# Covering a helical face of Cmr5 with a three-helix minibinder

## The surface being covered

The target is Cmr5, the CRISPR type III-B/RAMP module-associated protein, taken from the TACK group of archaea. The sequence used here may be a single domain of it. The binder lies on a mostly helical face where greasy patches alternate with positive charges. Every structure and every outcome described here was computed; nothing was measured at the bench.

Target sequence: MNEEEAKGLIGDTTVTAYRRVHEVIASVLDRVVMLKALRSDDKVTFQKILQELLIELSRALVLVKYQQARKQLFHCLAMKLASLVRATSRILRKSLDELNKNAQNYDDIVENVVNTLIRARTLLDALTTLVYMYGKKHGKRE

Starting minibinder, 66 residues: MDEDEKEIFRQAISIFSLAIKSSKSGGAKGELKAQLYFLKKNKEFLSDKESKEAFKKIKKKIKKNI

This is the structural model for those sequences.
């Protein structure tokens, strides 16, 4: 990615508008801390947390689409955030389905979920970095 | 590793590489430092060779440009 591509991705997105969406997505992905503490101990709690994460990711997607429709997020950035949320949800749904059918590979499922959340959080941080580099610092003059 | 997971990570590395090369962003240096701390605390995603090599490059460049 070059500077022109990055500027085109961020467009007229304000830091303030981005922070609203980032807060919701980051709070979901940061639940990885709880999952890392549980992965050897409690399958039932892990399943409950996965179900909650999937609901929260669905809500985050709605928020991204809402902010795009309000032109608070530039279209390209909104599509990138939506793609991140959808990809994360797809992987977590597959993991939950495997866990519900058969718990024989529980430790492998936990590891895959943890790694997915960490990678998603890393991309979110990278996008946050671009917003601070190229985003509008305030919405007062919009 | 799933193709979506590989793509997520590849995109992140591409973006951080741009951010490190940019001399214009004092605010982005704070985010880069926070990302290094997060990655160090969550080393599990560094289990494969590609991720380890990418992390080493990013860490080295951030230290030189902070």
């Amino acid at each position: 990615m070059n500077e022109e591509e990055a500027k085109g991705l961020i467009g007229d997105t304000t830091v303030t508008a981005y922070r609203r969406v980032h807060e919701v997505i980051a709070s979901v992905l940061d639940r990885v801390v709880m999952l890392k503490a549980l992965r050897s101990d409690d399958k039932v709690t892990f399943q409950k947390i996965l179900q909650e994460l999937l609901i929260e990711l669905s809500r985050a997607l709605v928020l991204v689409k809402y902010q795009q429709a309000r032109k608070q997020l530039f279209h390209c950035l909104a599509m990138k955030l939506a793609s991140l949320v959808r990809a994360t949800s797809r992987i977590l749904r597959k993991s939950l389905d495997e866990l519900n059918k058969n718990a024989q590979n529980y430790d492998d499922i936990v590891e895959n979920v943890v790694n997915t959340l960490i990678r998603a959080r890393t991309l979110l941080d990278a996008l946050t970095t671009l917003v601070y580099m190229y985003g509008k610092k305030h919405g007062k003059r919009e | 590793m799933d193709e979506d997971e590989k793509e997520i990570f590849r995109q992140a590395i591409s973006i951080f590489s741009l951010a490190i090369k940019s001399s214009k962003s004092g605010g982005a240096k704070g985010e880069l430092k926070a990302q290094l701390y997060f990655l160090k605390k969550n080393k599990e995603f560094l289990s494969d060779k590609e991720s380890k090599e990418a992390f080493k490059k990013i860490k080295k460049k951030i230290k030189k440009n902070i």

On the target, L84, A87, I91, I118, L123, A126, L130 and M133 supply greasy surface. K36, K80, R90, R119 and R121 bring positive charge, while N112, T116 and T122 are polar. The flexible start of the target chain, M1 to E3, sits at one edge.

The binder's helix 1 makes most of the modelled contacts. Its D4 and E5 reach R90 and R119, its middle lies over L123, and its far end meets M1 and M133. Helix 2 covers the flank around I118, T122 and K36. This starting model is the first working design.

## Helix 1, from K80 to the target's first residues

The first variant combines Q11->S and G26->A. On helix 1, the binder's Q11 hydrogen-bonds to target K80 and rests against L123; G26, at the start of helix 2, has no steady target contact. Predicted binding is far weaker, and the working design stands. The model no longer places the binder reliably, so there are no new contacts to read. Serine is shorter than glutamine and may not span the distance to K80, though the G26 change came along with it.

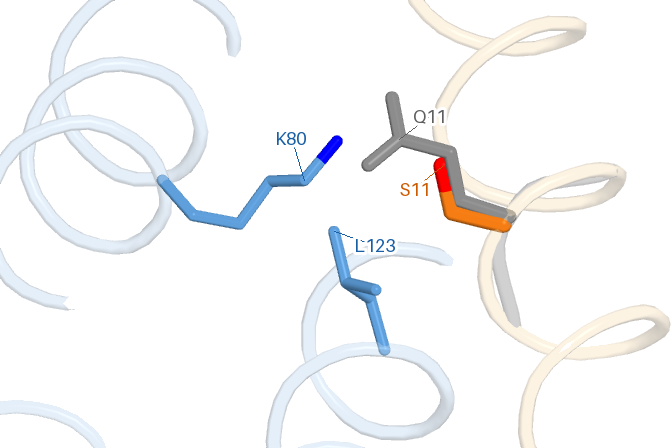
Close-up of Q11->S near target K80 and L123, with the old side chain in gray, the new one in orange and the target's residues in blue. Throughout, dashed lines are the polar contacts of just the one model drawn; some don't hold up in repeat predictions, and the text doesn't count them.

The next variant carries S14->N/A19->L. S14 hydrogen-bonds to the backbone of target M1, and A19 sits against M133. The pair ranks far lower than the working design, which is kept. Again the binder has no dependable placement. Both new side chains are larger than the old ones, so crowding is a plausible cause, but the two changes cannot be told apart.

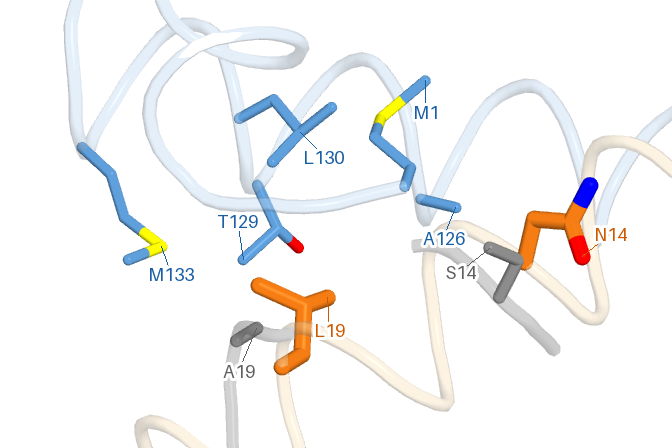
Close-up of S14->N and A19->L near target M1, A126, T129, L130 and M133.

L18->I is made alone. L18 nestles against the target's M1, N2 and E3. Computed binding goes down sharply, and the starting model remains the working design. The variant's pose cannot be trusted in detail. Leucine and isoleucine are equally greasy, so the difference probably lies in shape: isoleucine branches closer to the backbone.

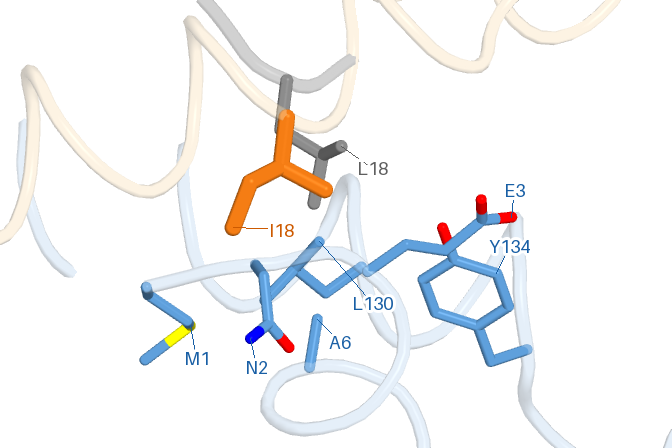
Close-up of L18->I near target M1, N2, E3, A6, L130 and Y134.

A19->L returns, this time with G26->A. As before, A19 touches M133 and G26 touches nothing steadily. The variant is expected to hurt, by a plain margin rather than a large one, and is set aside. Its placement is uncertain too. Leucine's extra bulk beside M133 may be the problem, but G26 changed as well, so the blame stays shared.

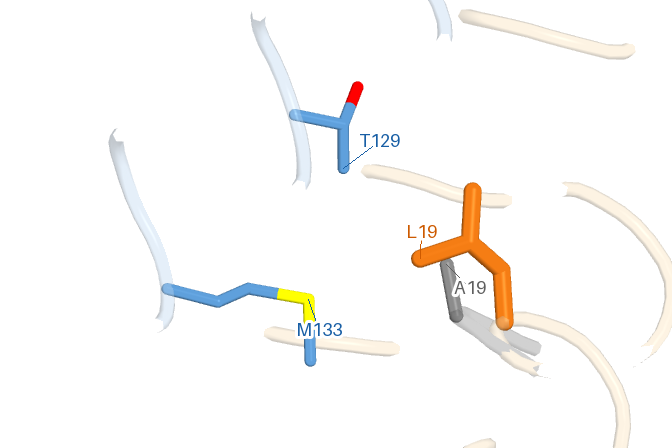
Close-up of A19->L near target T129 and M133.

## Both ends of helix 1, by N112 and by L84

E5->Q/I20->V comes next. Near the start of helix 1, E5 lies on I91, hydrogen-bonds to T116 and forms a salt bridge with R119; I20 has no steady target contact. Predicted binding is far stronger, so this variant becomes the working design. Q5 now hydrogen-bonds through its side chain to N112, including that residue's backbone, and to T116, while its own backbone hydrogen-bonds to R119. D2 also gains contact with I91, and V20 still touches nothing steadily. An uncharged amide may suit the polar N112 and T116 better than an acid does, even at the cost of the salt bridge, although I20->V was never tested apart from it.

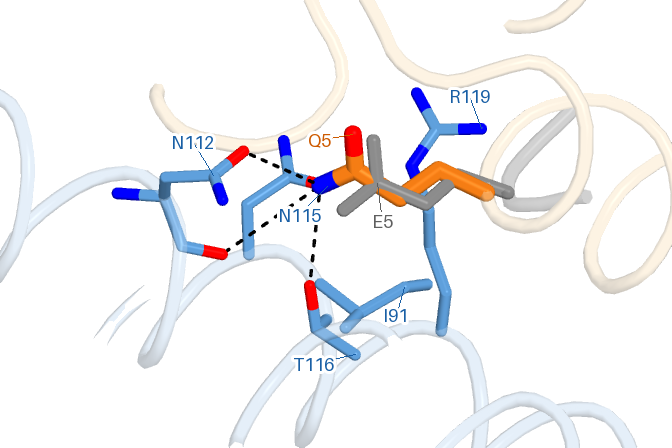
Close-up of E5->Q near target I91, N112, N115, T116 and R119.

I8->V/L18->N alters two greasy positions. I8 rests on L84, R119 and L123, and L18 on M1, N2 and E3. The variant ranks far below the working design, which does not change. No reliable pose comes out of the model. Valine is smaller than isoleucine and asparagine is polar, so both changes probably give up greasy contact, in shares that cannot be separated.

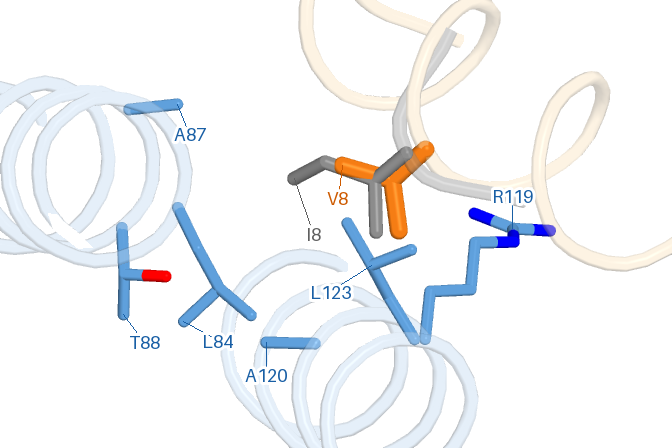
Close-up of I8->V near target L84, A87, T88, R119, A120 and L123.

## Aromatic and polar contacts across helices 1 and 2

F16->K/F45->K replaces two aromatic rings with lysines. F16, on helix 1, lies against D125 and A126. F45, on helix 2, covers V114 and I118, and its backbone hydrogen-bonds to N115. The pair is predicted to weaken binding greatly, and the working design holds. The binder's placement becomes unreliable. A charged lysine is a poor substitute for a ring on greasy neighbors such as A126, V114 and I118, which is the likeliest reading for the pair as a whole.

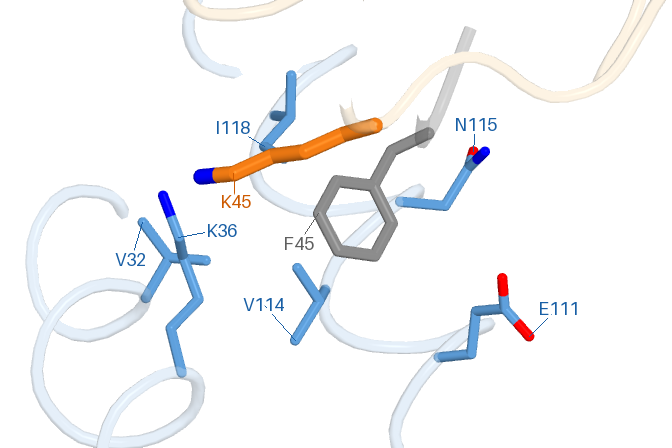
Close-up of F45->K, with the variant laid onto the earlier design's pose, near target V32, K36, E111, V114, N115 and I118.

Q5->Y/N42->Y brings in two tyrosines. Q5 holds its hydrogen bonds to N112, T116 and R119; N42, on helix 2, hydrogen-bonds to K36 and touches I118. Computed binding goes down, though not drastically, and the variant is dropped. Y5 lies against I91, T116 and R119, and Y42 against V32, V33 and I118. F45, L46 and S47 pick up contacts with V33, N115 and E111, while D2, D4 and Q11 lose theirs with I91, A87 and L123. The tyrosines add contact area but give up the listed hydrogen bonds, which may be a poor trade.

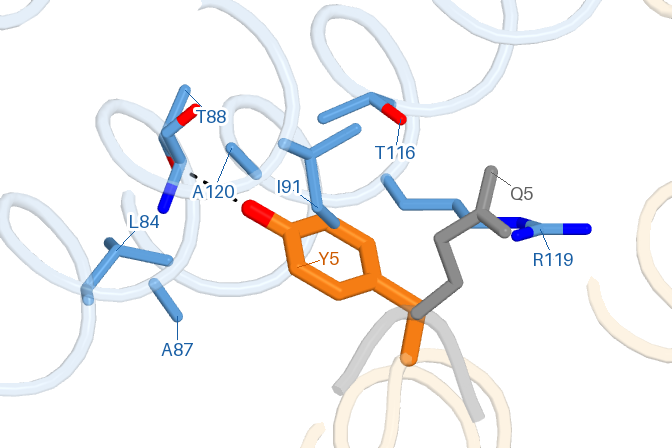
Close-up of Q5->Y near target L84, A87, T88, I91, T116, R119 and A120.

F45->D tests one of those aromatic positions alone. F45 still covers V114 and I118, with its backbone hydrogen-bonded to N115. The variant is expected to hurt badly, and the working design is retained. D45 has only a faint contact with N115, and elsewhere I8 comes away from L84 and F38 from I118. A small, charged acid cannot replace the greasy cover that the ring gave V114 and I118.

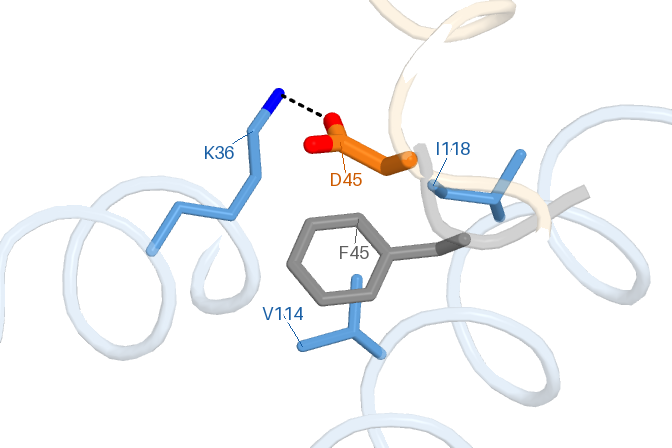
Close-up of F45->D, with the old binder laid onto the new pose, near target K36, V114 and I118.

Q5->F/A12->G goes back to helix 1. Q5 has the same hydrogen bonds to N112, T116 and R119, and A12 sits against T122 and L123. Predicted binding is much weaker, and nothing is carried forward. The model gives no trustworthy placement. Phenylalanine's side chain cannot hydrogen-bond to N112 or T116, and glycine removes a small greasy contact while loosening the helix; either could contribute.

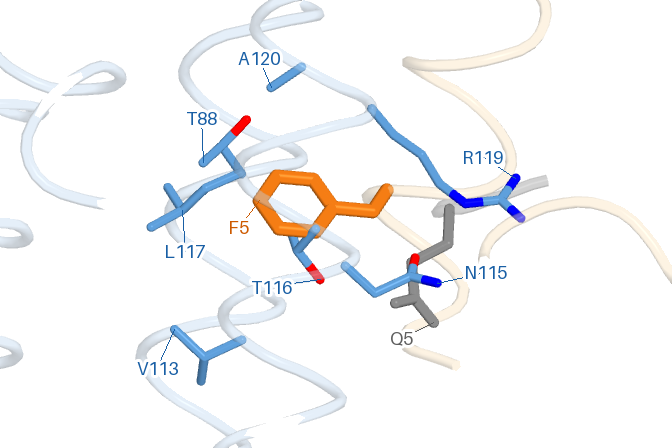
Close-up of Q5->F, with the variant laid onto the earlier design's pose, near target T88, V113, N115, T116, L117, R119 and A120.

F38->L is a single change on helix 2, where F38 spreads over I118 and R121. The variant ranks far lower, leaving the working design in place. L38 has no more than a light contact with D125. N42 loses its hydrogen bond to K36, and F45 its contact with V114. Leucine is greasy but smaller and has no ring, so it probably cannot cover the same ground.

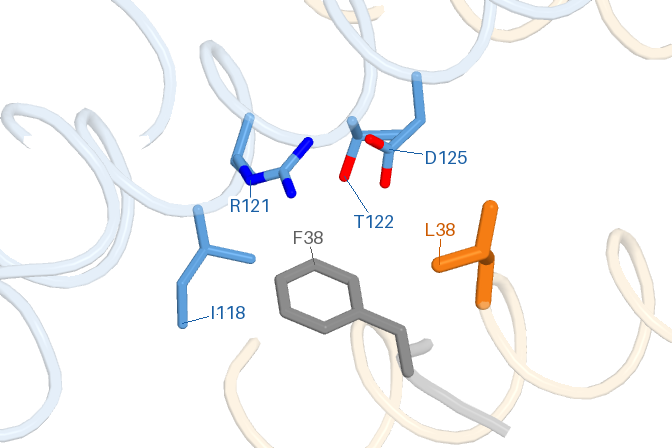
Close-up of F38->L near target I118, R121, T122 and D125.

## The margins, by R119 and T122

S51->Y is made on helix 3, where S51 has only a light contact with R119. Computed binding drops steeply, and the working design is unchanged. The variant's pose is not dependable. Tyrosine is far bulkier than serine and may not fit so close to R119.

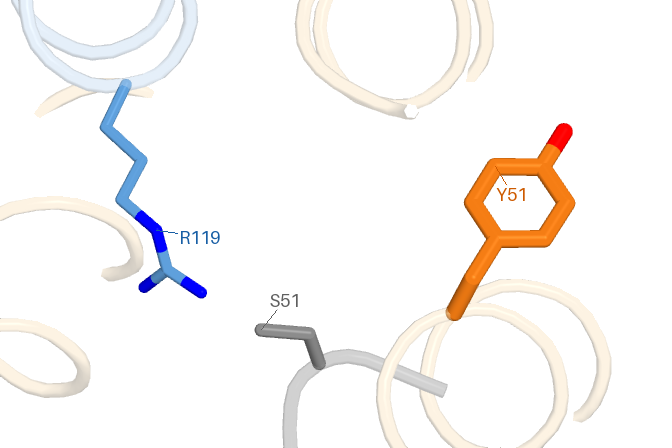
Close-up of S51->Y, with the variant laid onto the earlier design's pose, near target R119.

L39->E changes a helix 2 residue that just grazes T122. This, too, is predicted to weaken binding by a large margin, and it is not kept. The binder again lacks a reliable placement. The change swaps a greasy side chain for a charged one, but losing so slight a contact does not by itself explain so large a drop.

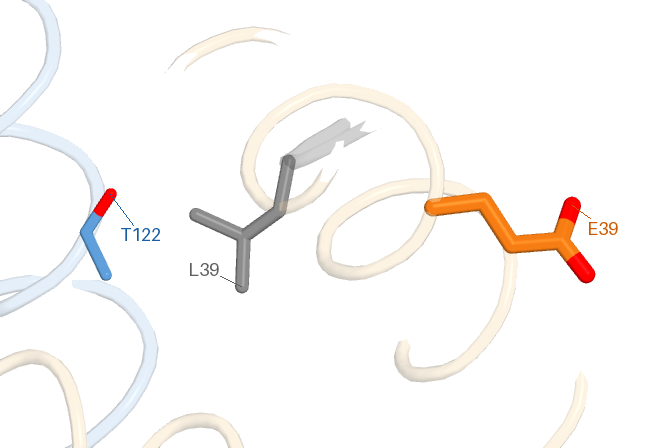
Close-up of L39->E, with the variant laid onto the earlier design's pose, near target T122.

## The K80 contact and its neighbors

Q11->K puts a single change at the K80 contact, where Q11 hydrogen-bonds to K80 and lies on L123. The variant is expected to hurt severely, so Q11 stays. K11 ends up close to K80, I8 loses its contact with L84, and Q5 gains one with T116. Two positive charges side by side repel each other, which is the simplest explanation.

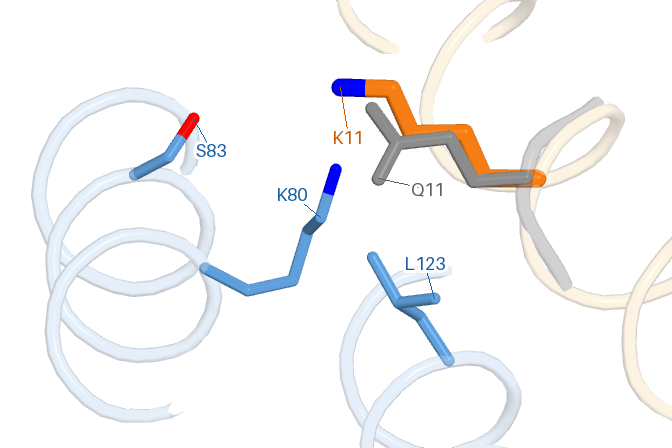
Close-up of Q11->K near target K80, S83 and L123.

Q11->P/F16->N changes the same position along with F16, which still covers D125 and A126. Against the working design, which is kept, predicted binding is far weaker. There is no reliable pose to inspect. Proline tends to disrupt the middle of a helix and cannot replace glutamine's hydrogen bond, while asparagine loses the aromatic ring; the two effects are not separated.

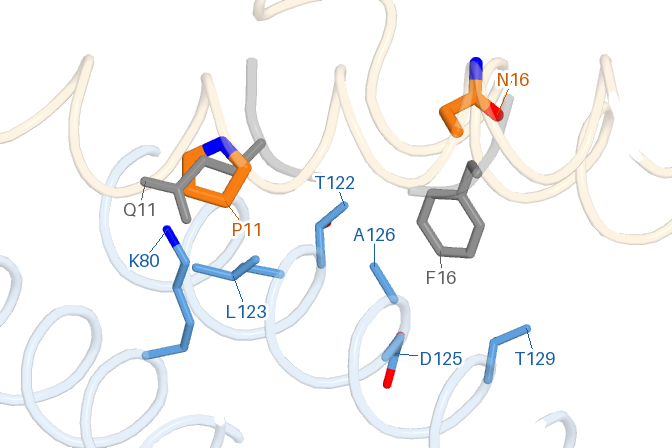
Close-up of Q11->P and F16->N near target K80, T122, L123, D125, A126 and T129.

## The start of helix 3 and the greasy side of helix 1

K49->P sits at the start of helix 3, just after the loop, where K49 has no steady target contact. Predicted binding is far stronger, and this variant becomes the working design. P49 does not touch the target steadily either; the one listed gain is L39 settling against T122. That contact hardly accounts for the size of the effect. Proline is stiff and often tolerated at the start of a helix, so it may steady the turn there.

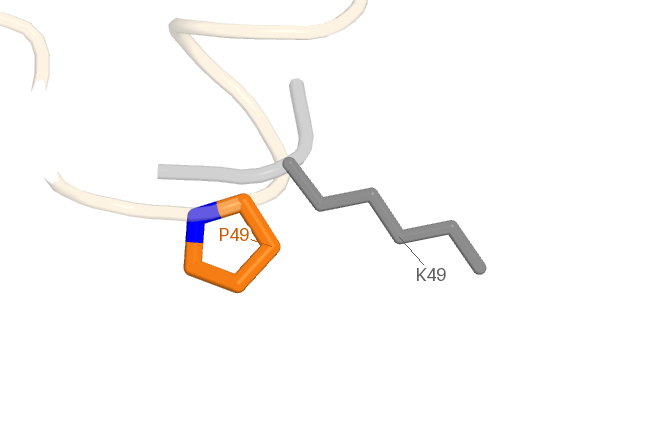
Close-up of K49->P, where no target residue is close enough to be drawn.

F9->I/L18->I alters two greasy residues on helix 1. F9 lies against R119 and T122, and L18 against N2 and E3. The pair ranks far below the working design. I9 keeps R119 but loses T122, and I18 touches M1 and N2 rather than E3. D4 gains I91 and Q5 gains contacts with R119, but D2 loses its salt bridge with R90 and its contact with I91, and Q5 its hydrogen bond to the backbone of N112. Isoleucine lacks phenylalanine's ring, which may explain the lost T122 contact, but L18 changed too.

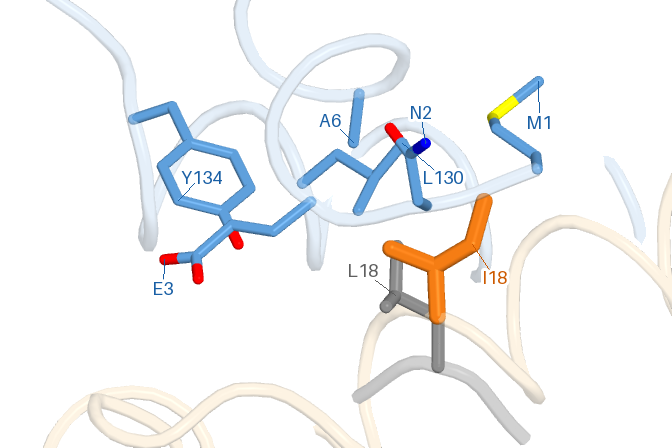
Close-up of L18->I near target M1, N2, E3, A6, L130 and Y134.

The overall best is therefore the design carrying E5->Q, I20->V and K49->P, which is predicted to bind far more strongly than the start.

Final design: MDEDQKEIFRQAISIFSLAVKSSKSGGAKGELKAQLYFLKKNKEFLSDPESKEAFKKIKKKIKKNI

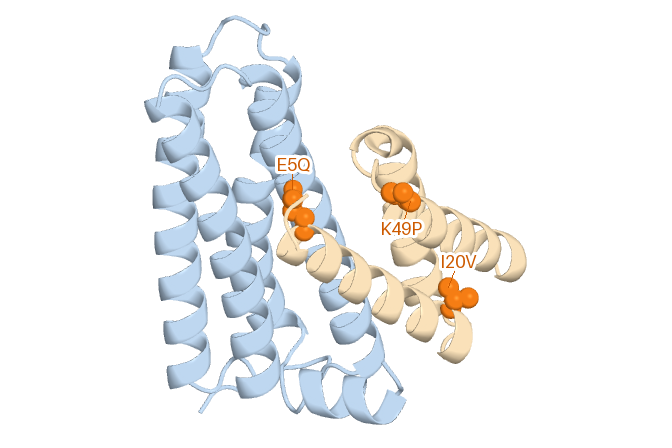
The whole final complex, with the target in pale blue, the binder in pale orange and the side chains that differ from the start as orange spheres.

## What this target wants from a binder

The predictions favor a first helix that matches the target's changes in chemistry. Near N112 and T116, position 5 does best with an uncharged, hydrogen-bonding glutamine; glutamate, tyrosine and phenylalanine all rank lower, though each comparison included a second change. Position 11 favors glutamine beside K80. Lysine fails there on its own, and serine and proline fail in company.

Leucine is favored at position 18, by the target's first residues: isoleucine alone is predicted to cost a great deal. A small residue seems best at 19, beside M133, though leucine was only tried there with partners. The evidence for keeping I8, F9, A12, S14 and F16 is softer, since each changed only in combination.

On helix 2, aromatic rings at 38 and 45 are favored over I118 and its neighbors, with single changes at both supporting this. L39 is also best left greasy, and S51 on helix 3 best left small near R119. The proline at 49 shows that a position away from the target can matter greatly in the predictions, even when the contacts do not say why.

What to avoid, on this evidence, is positive charge beside K80, charged side chains in place of the rings over V114 and I118, and added bulk where the fit is already close.